User: What surface does this minibinder cover on its target, a DUF2116 family Zn-ribbon domain-containing protein from Chitinophagaceae?

Target sequence: MKKKPHRCMSCKKHLTGRVDKKFCDDYCRSAFNNKKYIIERGLIRRVNYLLLKNRRILEALLAGSTSSISIMRNALASKGFQFGFCTHTWHAADGMKYFCCYDHAYSEPQNELLIIIRLHTKATATSIPYSES

Starting binder: GDEEILRMNPAQLIKFLRKLGRILRRLNRESSGKMPPKVRRLVRKMIRNAKSMIKVLKKYPELDYGELRKDIAEMRRQINRIRRRYE

Predicted complex (target, then binder):
Amino acid sequence: MKKKPHRCMSCKKHLTGRVDKKFCDDYCRSAFNNKKYIIERGLIRRVNYLLLKNRRILEALLAGSTSSISIMRNALASKGFQFGFCTHTWHAADGMKYFCCYDHAYSEPQNELLIIIRLHTKATATSIPYSES
Amino acid sequence: GDEEILRMNPAQLIKFLRKLGRILRRLNRESSGKMPPKVRRLVRKMIRNAKSMIKVLKKYPELDYGELRKDIAEMRRQINRIRRRYE
Repeated sequence: MKKKPHRCMSCKKHLTGRVDKKFCDDYCRSAFNNKKYIIERGLIRRVNYLLLKNRRILEALLAGSTSSISIMRNALASKGFQFGFCTHTWHAADGMKYFCCYDHAYSEPQNELLIIIRLHTKATATSIPYSES
Repeated sequence: GDEEILRMNPAQLIKFLRKLGRILRRLNRESSGKMPPKVRRLVRKMIRNAKSMIKVLKKYPELDYGELRKDIAEMRRQINRIRRRYE
């Protein structure tokens, strides 16, 4: 069994009263909840930043008129690409698995050797829902 | 130098990669005793990478290989540095 807290979760001062009390007052409760929200927002922003960065790197390599290229994995990594961050995967008709950053993607048909493509509208139909308001 | 590689078509790139592969395998057989473990691992990695490049070039001859040509040029420069030090 976990011990019940004896100190405010926000300011750390000793609490008096009921054993299930978590905060000194409404101010401490609000401060604690606000700190939690800021931490969560920071994590989301970081992931979004890495996804956008990855997409921009792939877009730059394709440079407008190019639809697909081949490049070494370490060359892509040296541009700052973060291989742990994609929006979804797509299994193409040729049997290749693509890791997608929105409308751009890569596949690794041979170890250390990548193919980068721009996806067309059909292939960019998201499997990841977006919130609209 | 590098301009030669940057103009090669897929067939020329395959022939060149086979040449680099032969040089790398010779280094591995004949100069491994002179090479530190880190350099020996790099030589073996380049052998594998050259094989992978050949497979992609054969299977997908119509891709844009501008970036891969840069990677192949860098591989040649690395091989030349290793040869100067250890041959």

Expert: It covers the target's strand residues I69 to M72, L113 and I115, along with nearby loops and helices, using its third and fourth helices and the loop between them. All structures and effects here are computed, not measured by experiment. Each mutant is compared with the reference, the best design so far, initially the starting binder.

User: What does the binder swap E67I do?

Expert: Predicted affinity is far lower. E67, in helix 4, lies against the target's L61 and I71, and the model cannot place the mutant reliably. Isoleucine might seem suited to those hydrophobic neighbors, but glutamate's reach or charge may matter more.

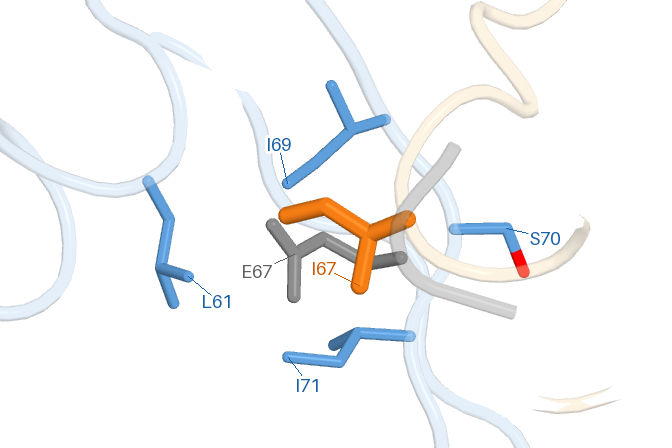
E67I beside target L61, I69, S70 and I71, with the old side chain gray, the new one orange and target residues blue. Here and below, any dashes link polar atoms that lie close in one sampled model; some don't hold up in repeat predictions, and the text doesn't count them.

User: And N49L, in helix 3?

Expert: It is predicted to destabilize the complex severely. N49 rests on the target's M72, whereas the leucine mutant has no dependable placement. A greasier partner for methionine is apparently not enough.

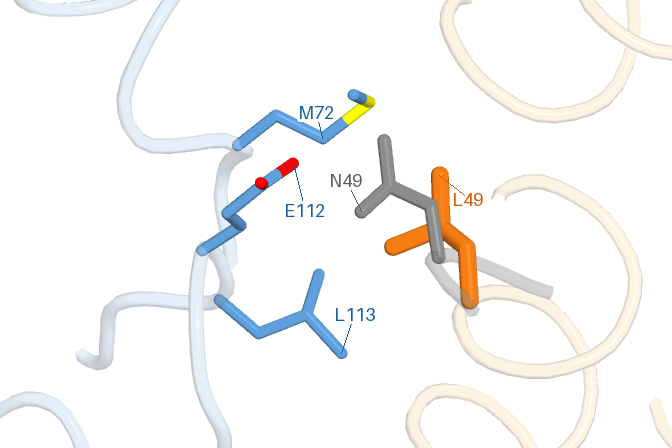
N49L with target M72, E112 and L113.

User: What about Y60E with D64R?

Expert: The pair is predicted to be strongly deleterious. In the binder's loop, Y60 contacts the target's M96, P109 and I115, while D64 touches T66 and I69 and forms backbone hydrogen bonds with S68 and S70. The mutant's position is uncertain, and neither swap can be singled out.

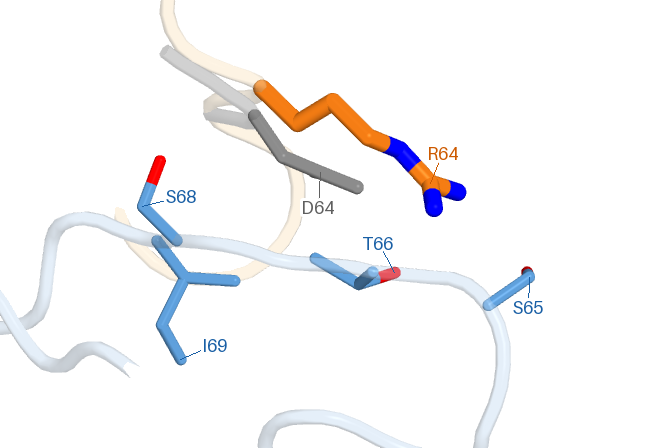
D64R, overlaid on the reference pose, with target S65, T66, S68 and I69.

User: Suppose K55M and V56A are combined?

Expert: That mutant is much less likely to bind, by the model. Both helix 3 residues lean on the target's Q110, and V56 also meets L113. The swaps remove a charge and shrink a hydrophobic side chain, leaving no trustworthy arrangement of the complex.

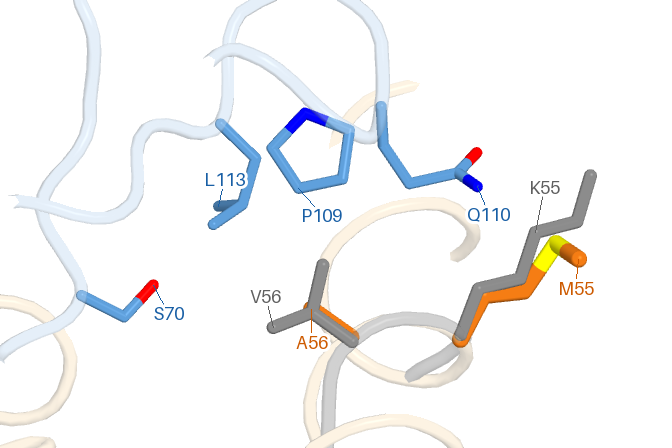
K55M and V56A, overlaid on the reference pose, with target S70, P109, Q110 and L113.

User: How do L63W and E67W fare together?

Expert: They are expected to reduce affinity sharply. The binder's L63 sits against the target's I115, and E67 against L61 and I71. Tryptophans may be too bulky here, though the mutant's geometry is too uncertain to show a clash.

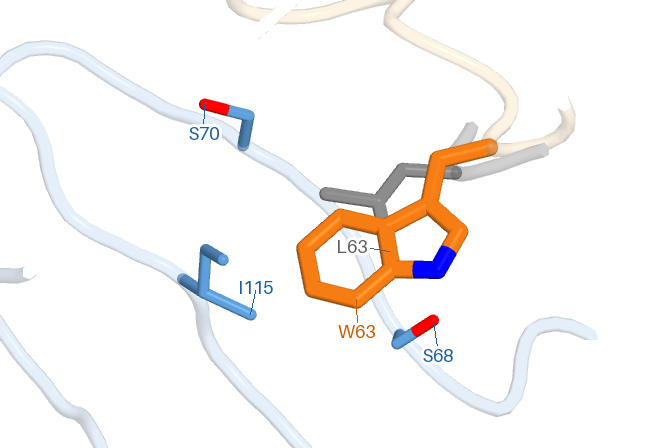
L63W, overlaid on the reference pose, with target S68, S70 and I115.

User: And K55R with E67K?

Expert: Predicted affinity is much lower, with no reliable docking. Position 55, beside the target's Q110, stays positive, while position 67 reverses its charge near the target's K79. Repulsion is plausible but not isolated. Every mutant so far lacking E67 fares badly, which suggests a need for glutamate.

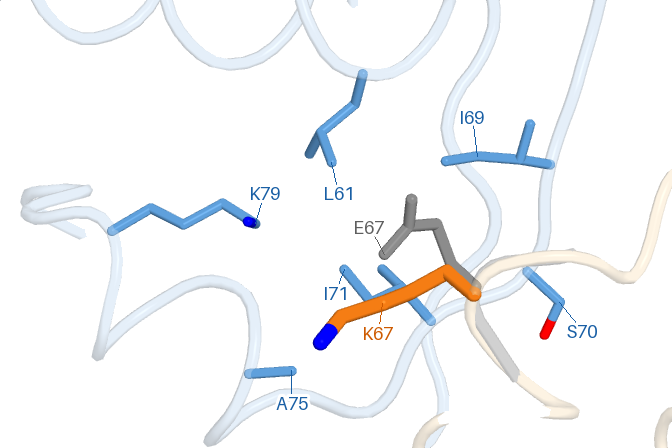
E67K, overlaid on the reference pose, with target L61, I69, S70, I71, A75 and K79.

User: What happens with L68F?

Expert: The swap is predicted to be highly deleterious. L68, in helix 4, touches the target's M72 and makes a backbone hydrogen bond with S70. The mutant cannot be placed with confidence, perhaps because a rigid ring fits poorly where the backbones approach so closely.

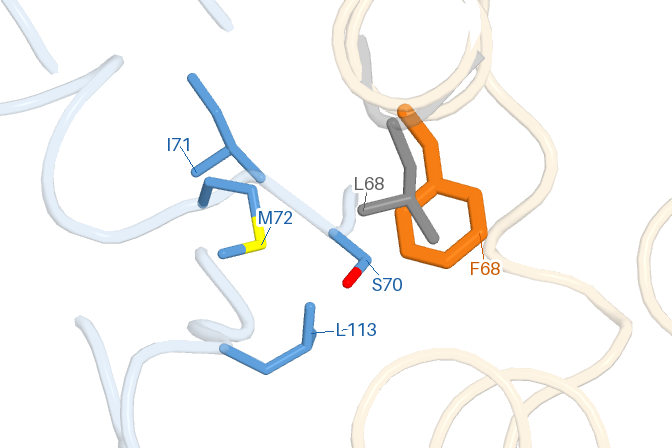
L68F, overlaid on the reference pose, with target S70, I71, M72 and L113.

User: What about D64T plus L68W?

Expert: A large destabilization of the complex is predicted. Both original residues hydrogen bond through their backbones to the target's S70, and the mutant finds no convincing position. Tryptophan may share phenylalanine's difficulty, but the threonine could also contribute.

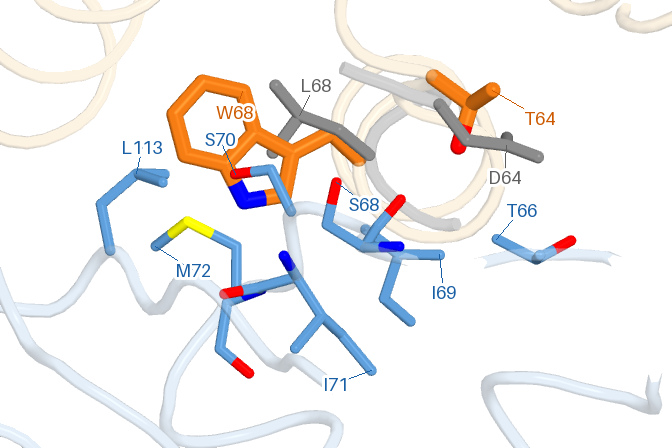
D64T and L68W, overlaid on the reference pose, with target T66, S68, I69, S70, I71, M72 and L113.

User: And D64A alone?

Expert: It is expected to reduce affinity greatly. Alanine could in principle keep D64's backbone bonds to the target's S68 and S70, yet the complex becomes uncertain. Aspartate's side chain, next to T66 and I69, may help hold the binder's loop in shape.

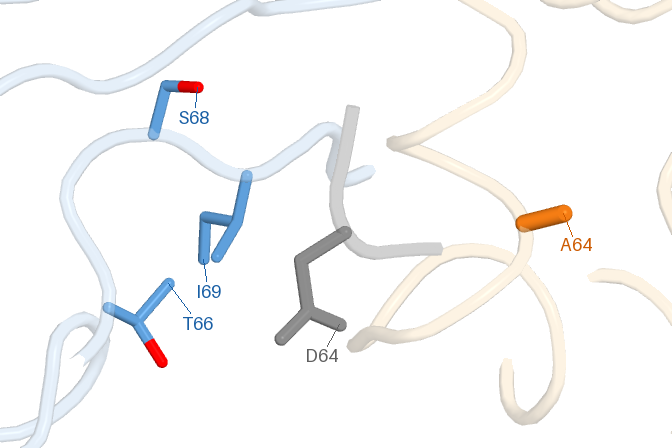
D64A, overlaid on the reference pose, with target T66, S68 and I69.

User: How does Y65F compare?

Expert: Predicted affinity is lower, though the drop is milder than the earlier ones. Y65, in the binder's loop, lies on the target's S70, and the mutant's placement is doubtful. Only a hydroxyl is removed, and the contacts do not explain why it matters.

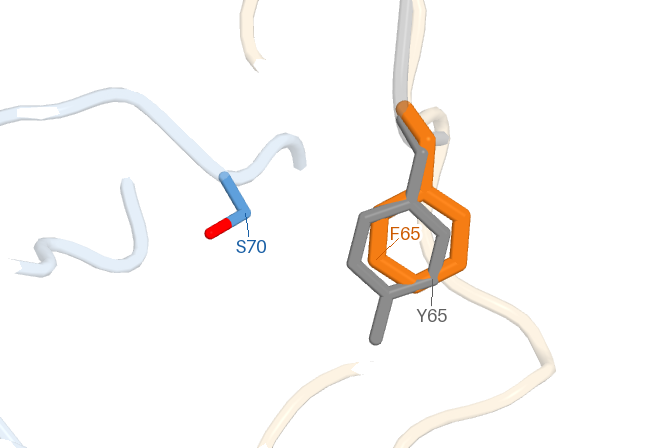
Y65F with target S70.

User: What does D64T do alongside L68V?

Expert: By the model, this mutant is far less likely to bind. Valine may fall short of the target's M72, and threonine may alter the loop along S68 and S70, but no reliable structure emerges to tell. With larger and smaller replacements faring poorly, leucine's shape may be what suits position 68.

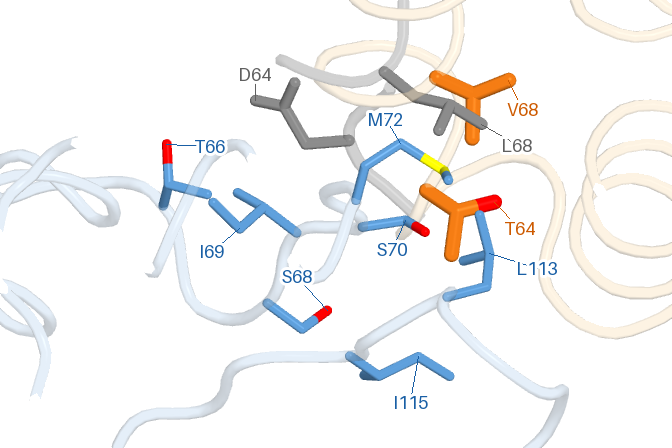
D64T and L68V, overlaid on the reference pose, with target T66, S68, I69, S70, M72, L113 and I115.

User: What about V56A by itself?

Expert: It is predicted to destabilize the complex greatly. Alanine probably cannot fill valine's space against the target's Q110 and L113, and the docking becomes unreliable. This swap could account for the earlier loss with K55M, whose own effect remains unknown.

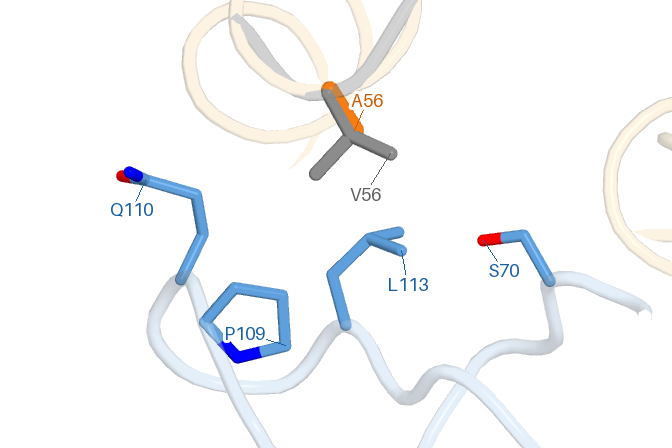
V56A, overlaid on the reference pose, with target S70, P109, Q110 and L113.

User: And N49H?

Expert: Here predicted affinity is far lower. N49's contact with the target's M72 gives way to an ill-defined complex. Since both leucine and histidine do badly, the site may prefer asparagine's compact amide.

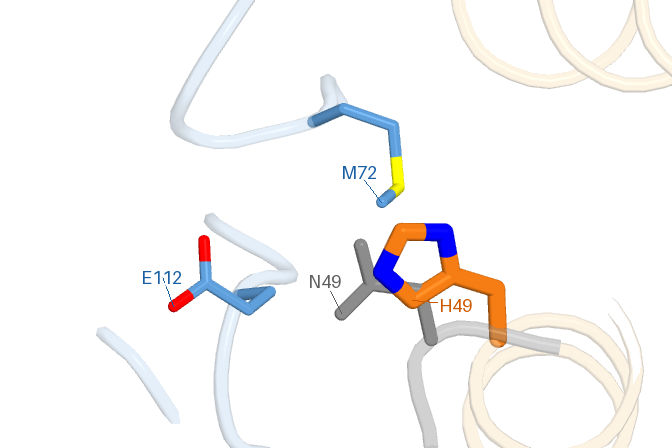
N49H with target M72 and E112.

User: What happens with K55E and Y60R together?

Expert: They are expected to enhance affinity greatly, and this mutant becomes the reference. E55 keeps lysine's contact with the target's Q110. R60 only grazes I115, giving up tyrosine's contacts with M96 and P109. Elsewhere, the binder's D64 gains contact with the target's S65, and L68 with I71. The binder may settle better along the strand, or the new charges may pair with each other, but neither swap can take the credit alone.

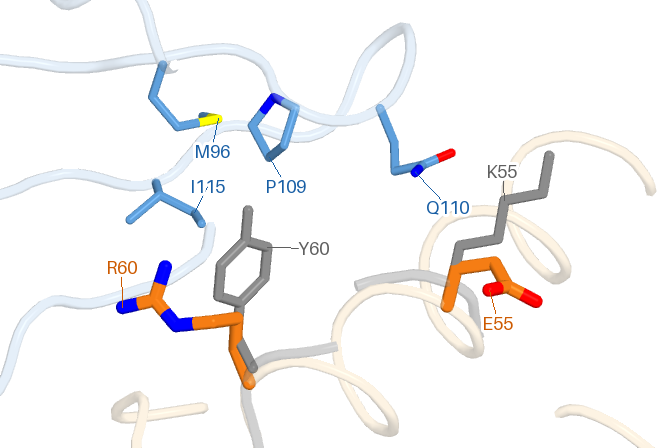
K55E and Y60R with target M96, P109, Q110 and I115.

User: What does D71S do on that background?

Expert: It is predicted to be beneficial, so it joins K55E and Y60R in the reference. D71, in helix 4, touches the target's M72 and hydrogen bonds to its backbone. Serine merely brushes M72 and A75, and the binder's L68 loses its contact with I71. These losses do not explain the gain, although a small neutral residue may cost less to bury than a charge.

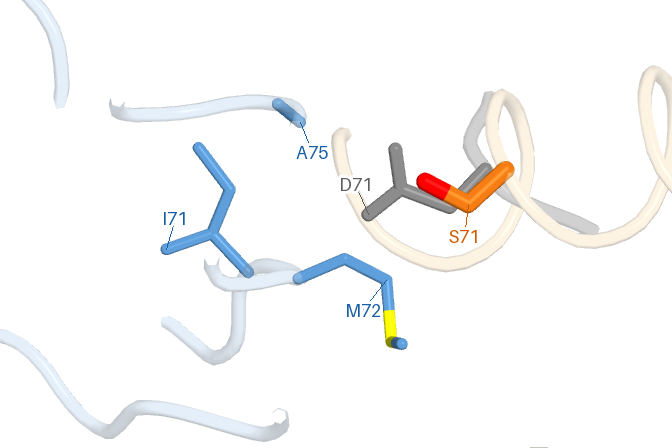
D71S with target I71, M72 and A75.

User: And S31G?

Expert: The swap is predicted to be neutral, and the reference stands. Position 31, in helix 2, has no consistent contact with the target as either serine or glycine.

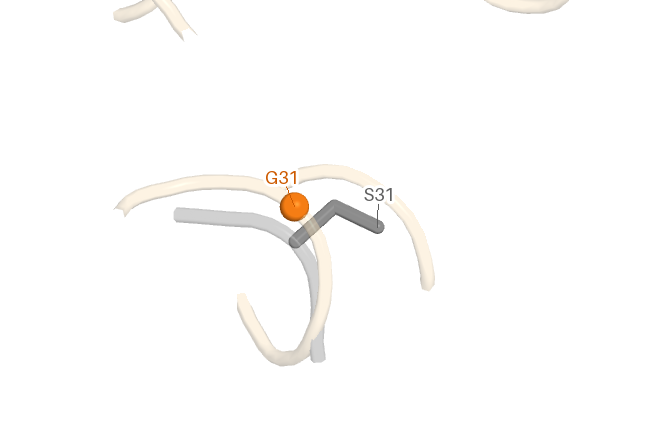
S31G, with no target residue close enough to draw.

User: What if E74K accompanies S31G?

Expert: Predicted affinity is essentially unchanged, so neither swap is kept. Like position 31, position 74 in helix 4 makes no lasting target contact before or after, which probably explains why reversing its charge matters little.

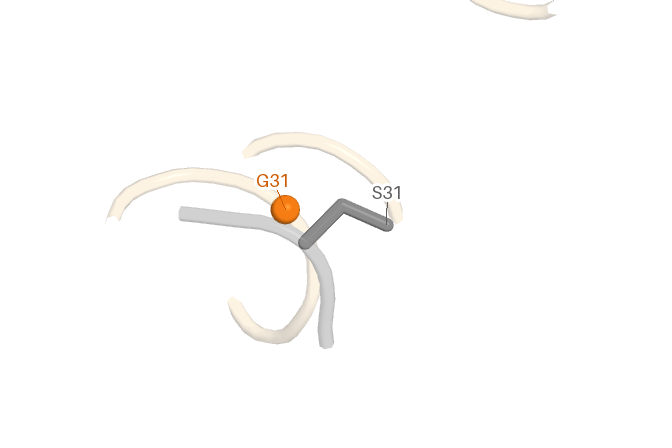
S31G from the paired mutant, with no target residue close enough to draw.

User: How about N28D?

Expert: It is expected to leave affinity about the same and is not carried forward. This helix 2 position does not steadily engage the target as asparagine or aspartate.

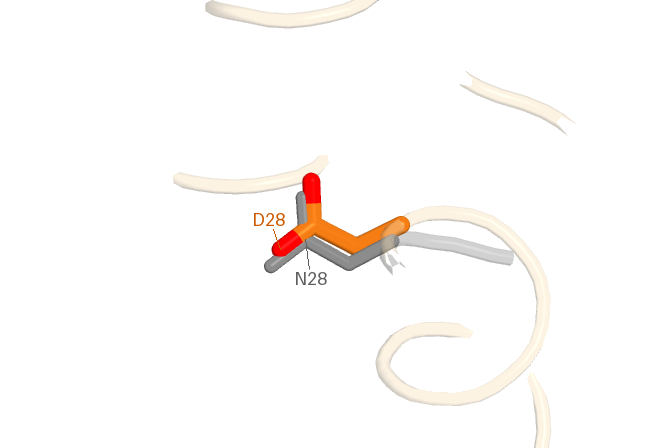
N28D, with no target residue close enough to draw.

User: Which design comes out best overall?

Expert: The one carrying K55E, Y60R and D71S, whose predicted affinity is far higher than the starting binder's and whose interface is modelled with confidence.

Final binder: GDEEILRMNPAQLIKFLRKLGRILRRLNRESSGKMPPKVRRLVRKMIRNAKSMIEVLKKRPELDYGELRKSIAEMRRQINRIRRRYE

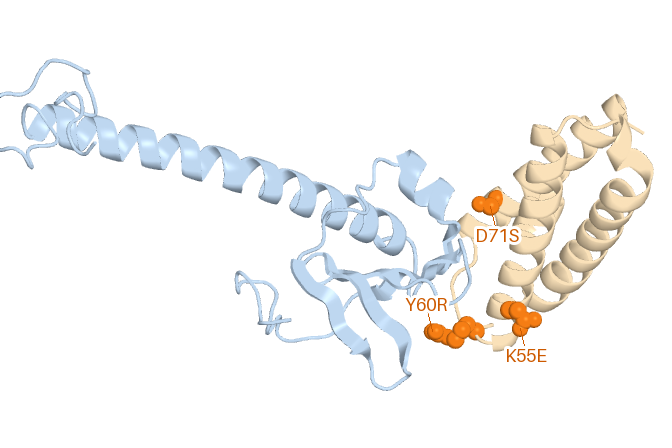
The whole final complex, with the target pale blue, the binder pale orange and side chains that differ from the start as orange spheres.

User: So what does this target want from a binder?

Expert: The predictions favor a loop that follows the target's strand. In the final design, the binder's D64 makes backbone hydrogen bonds with S68 and S70 and also hydrogen bonds to S65, while Y65 rests on S70. Glutamate suits binder position 67, where it lies against L61 and I71 and forms a salt bridge with K79.

Moderately sized hydrophobic side chains carry the neighboring surface: the binder's V56 meets Q110 and L113, L63 meets S68 and I115, and L68 meets M72 and L113. The binder's N49 and M53 also cover M72, and S52 hydrogen bonds to the backbone of N111, though positions 52 and 53 are untested. The model prefers E55 and R60 as a pair, and a small serine at 71.

The predictions argue against shrinking V56, putting an aromatic ring at 68, removing Y65's hydroxyl, or replacing N49, D64 or E67. The swaps tried away from the interface, at 28, 31 and 74, offer no predicted gain.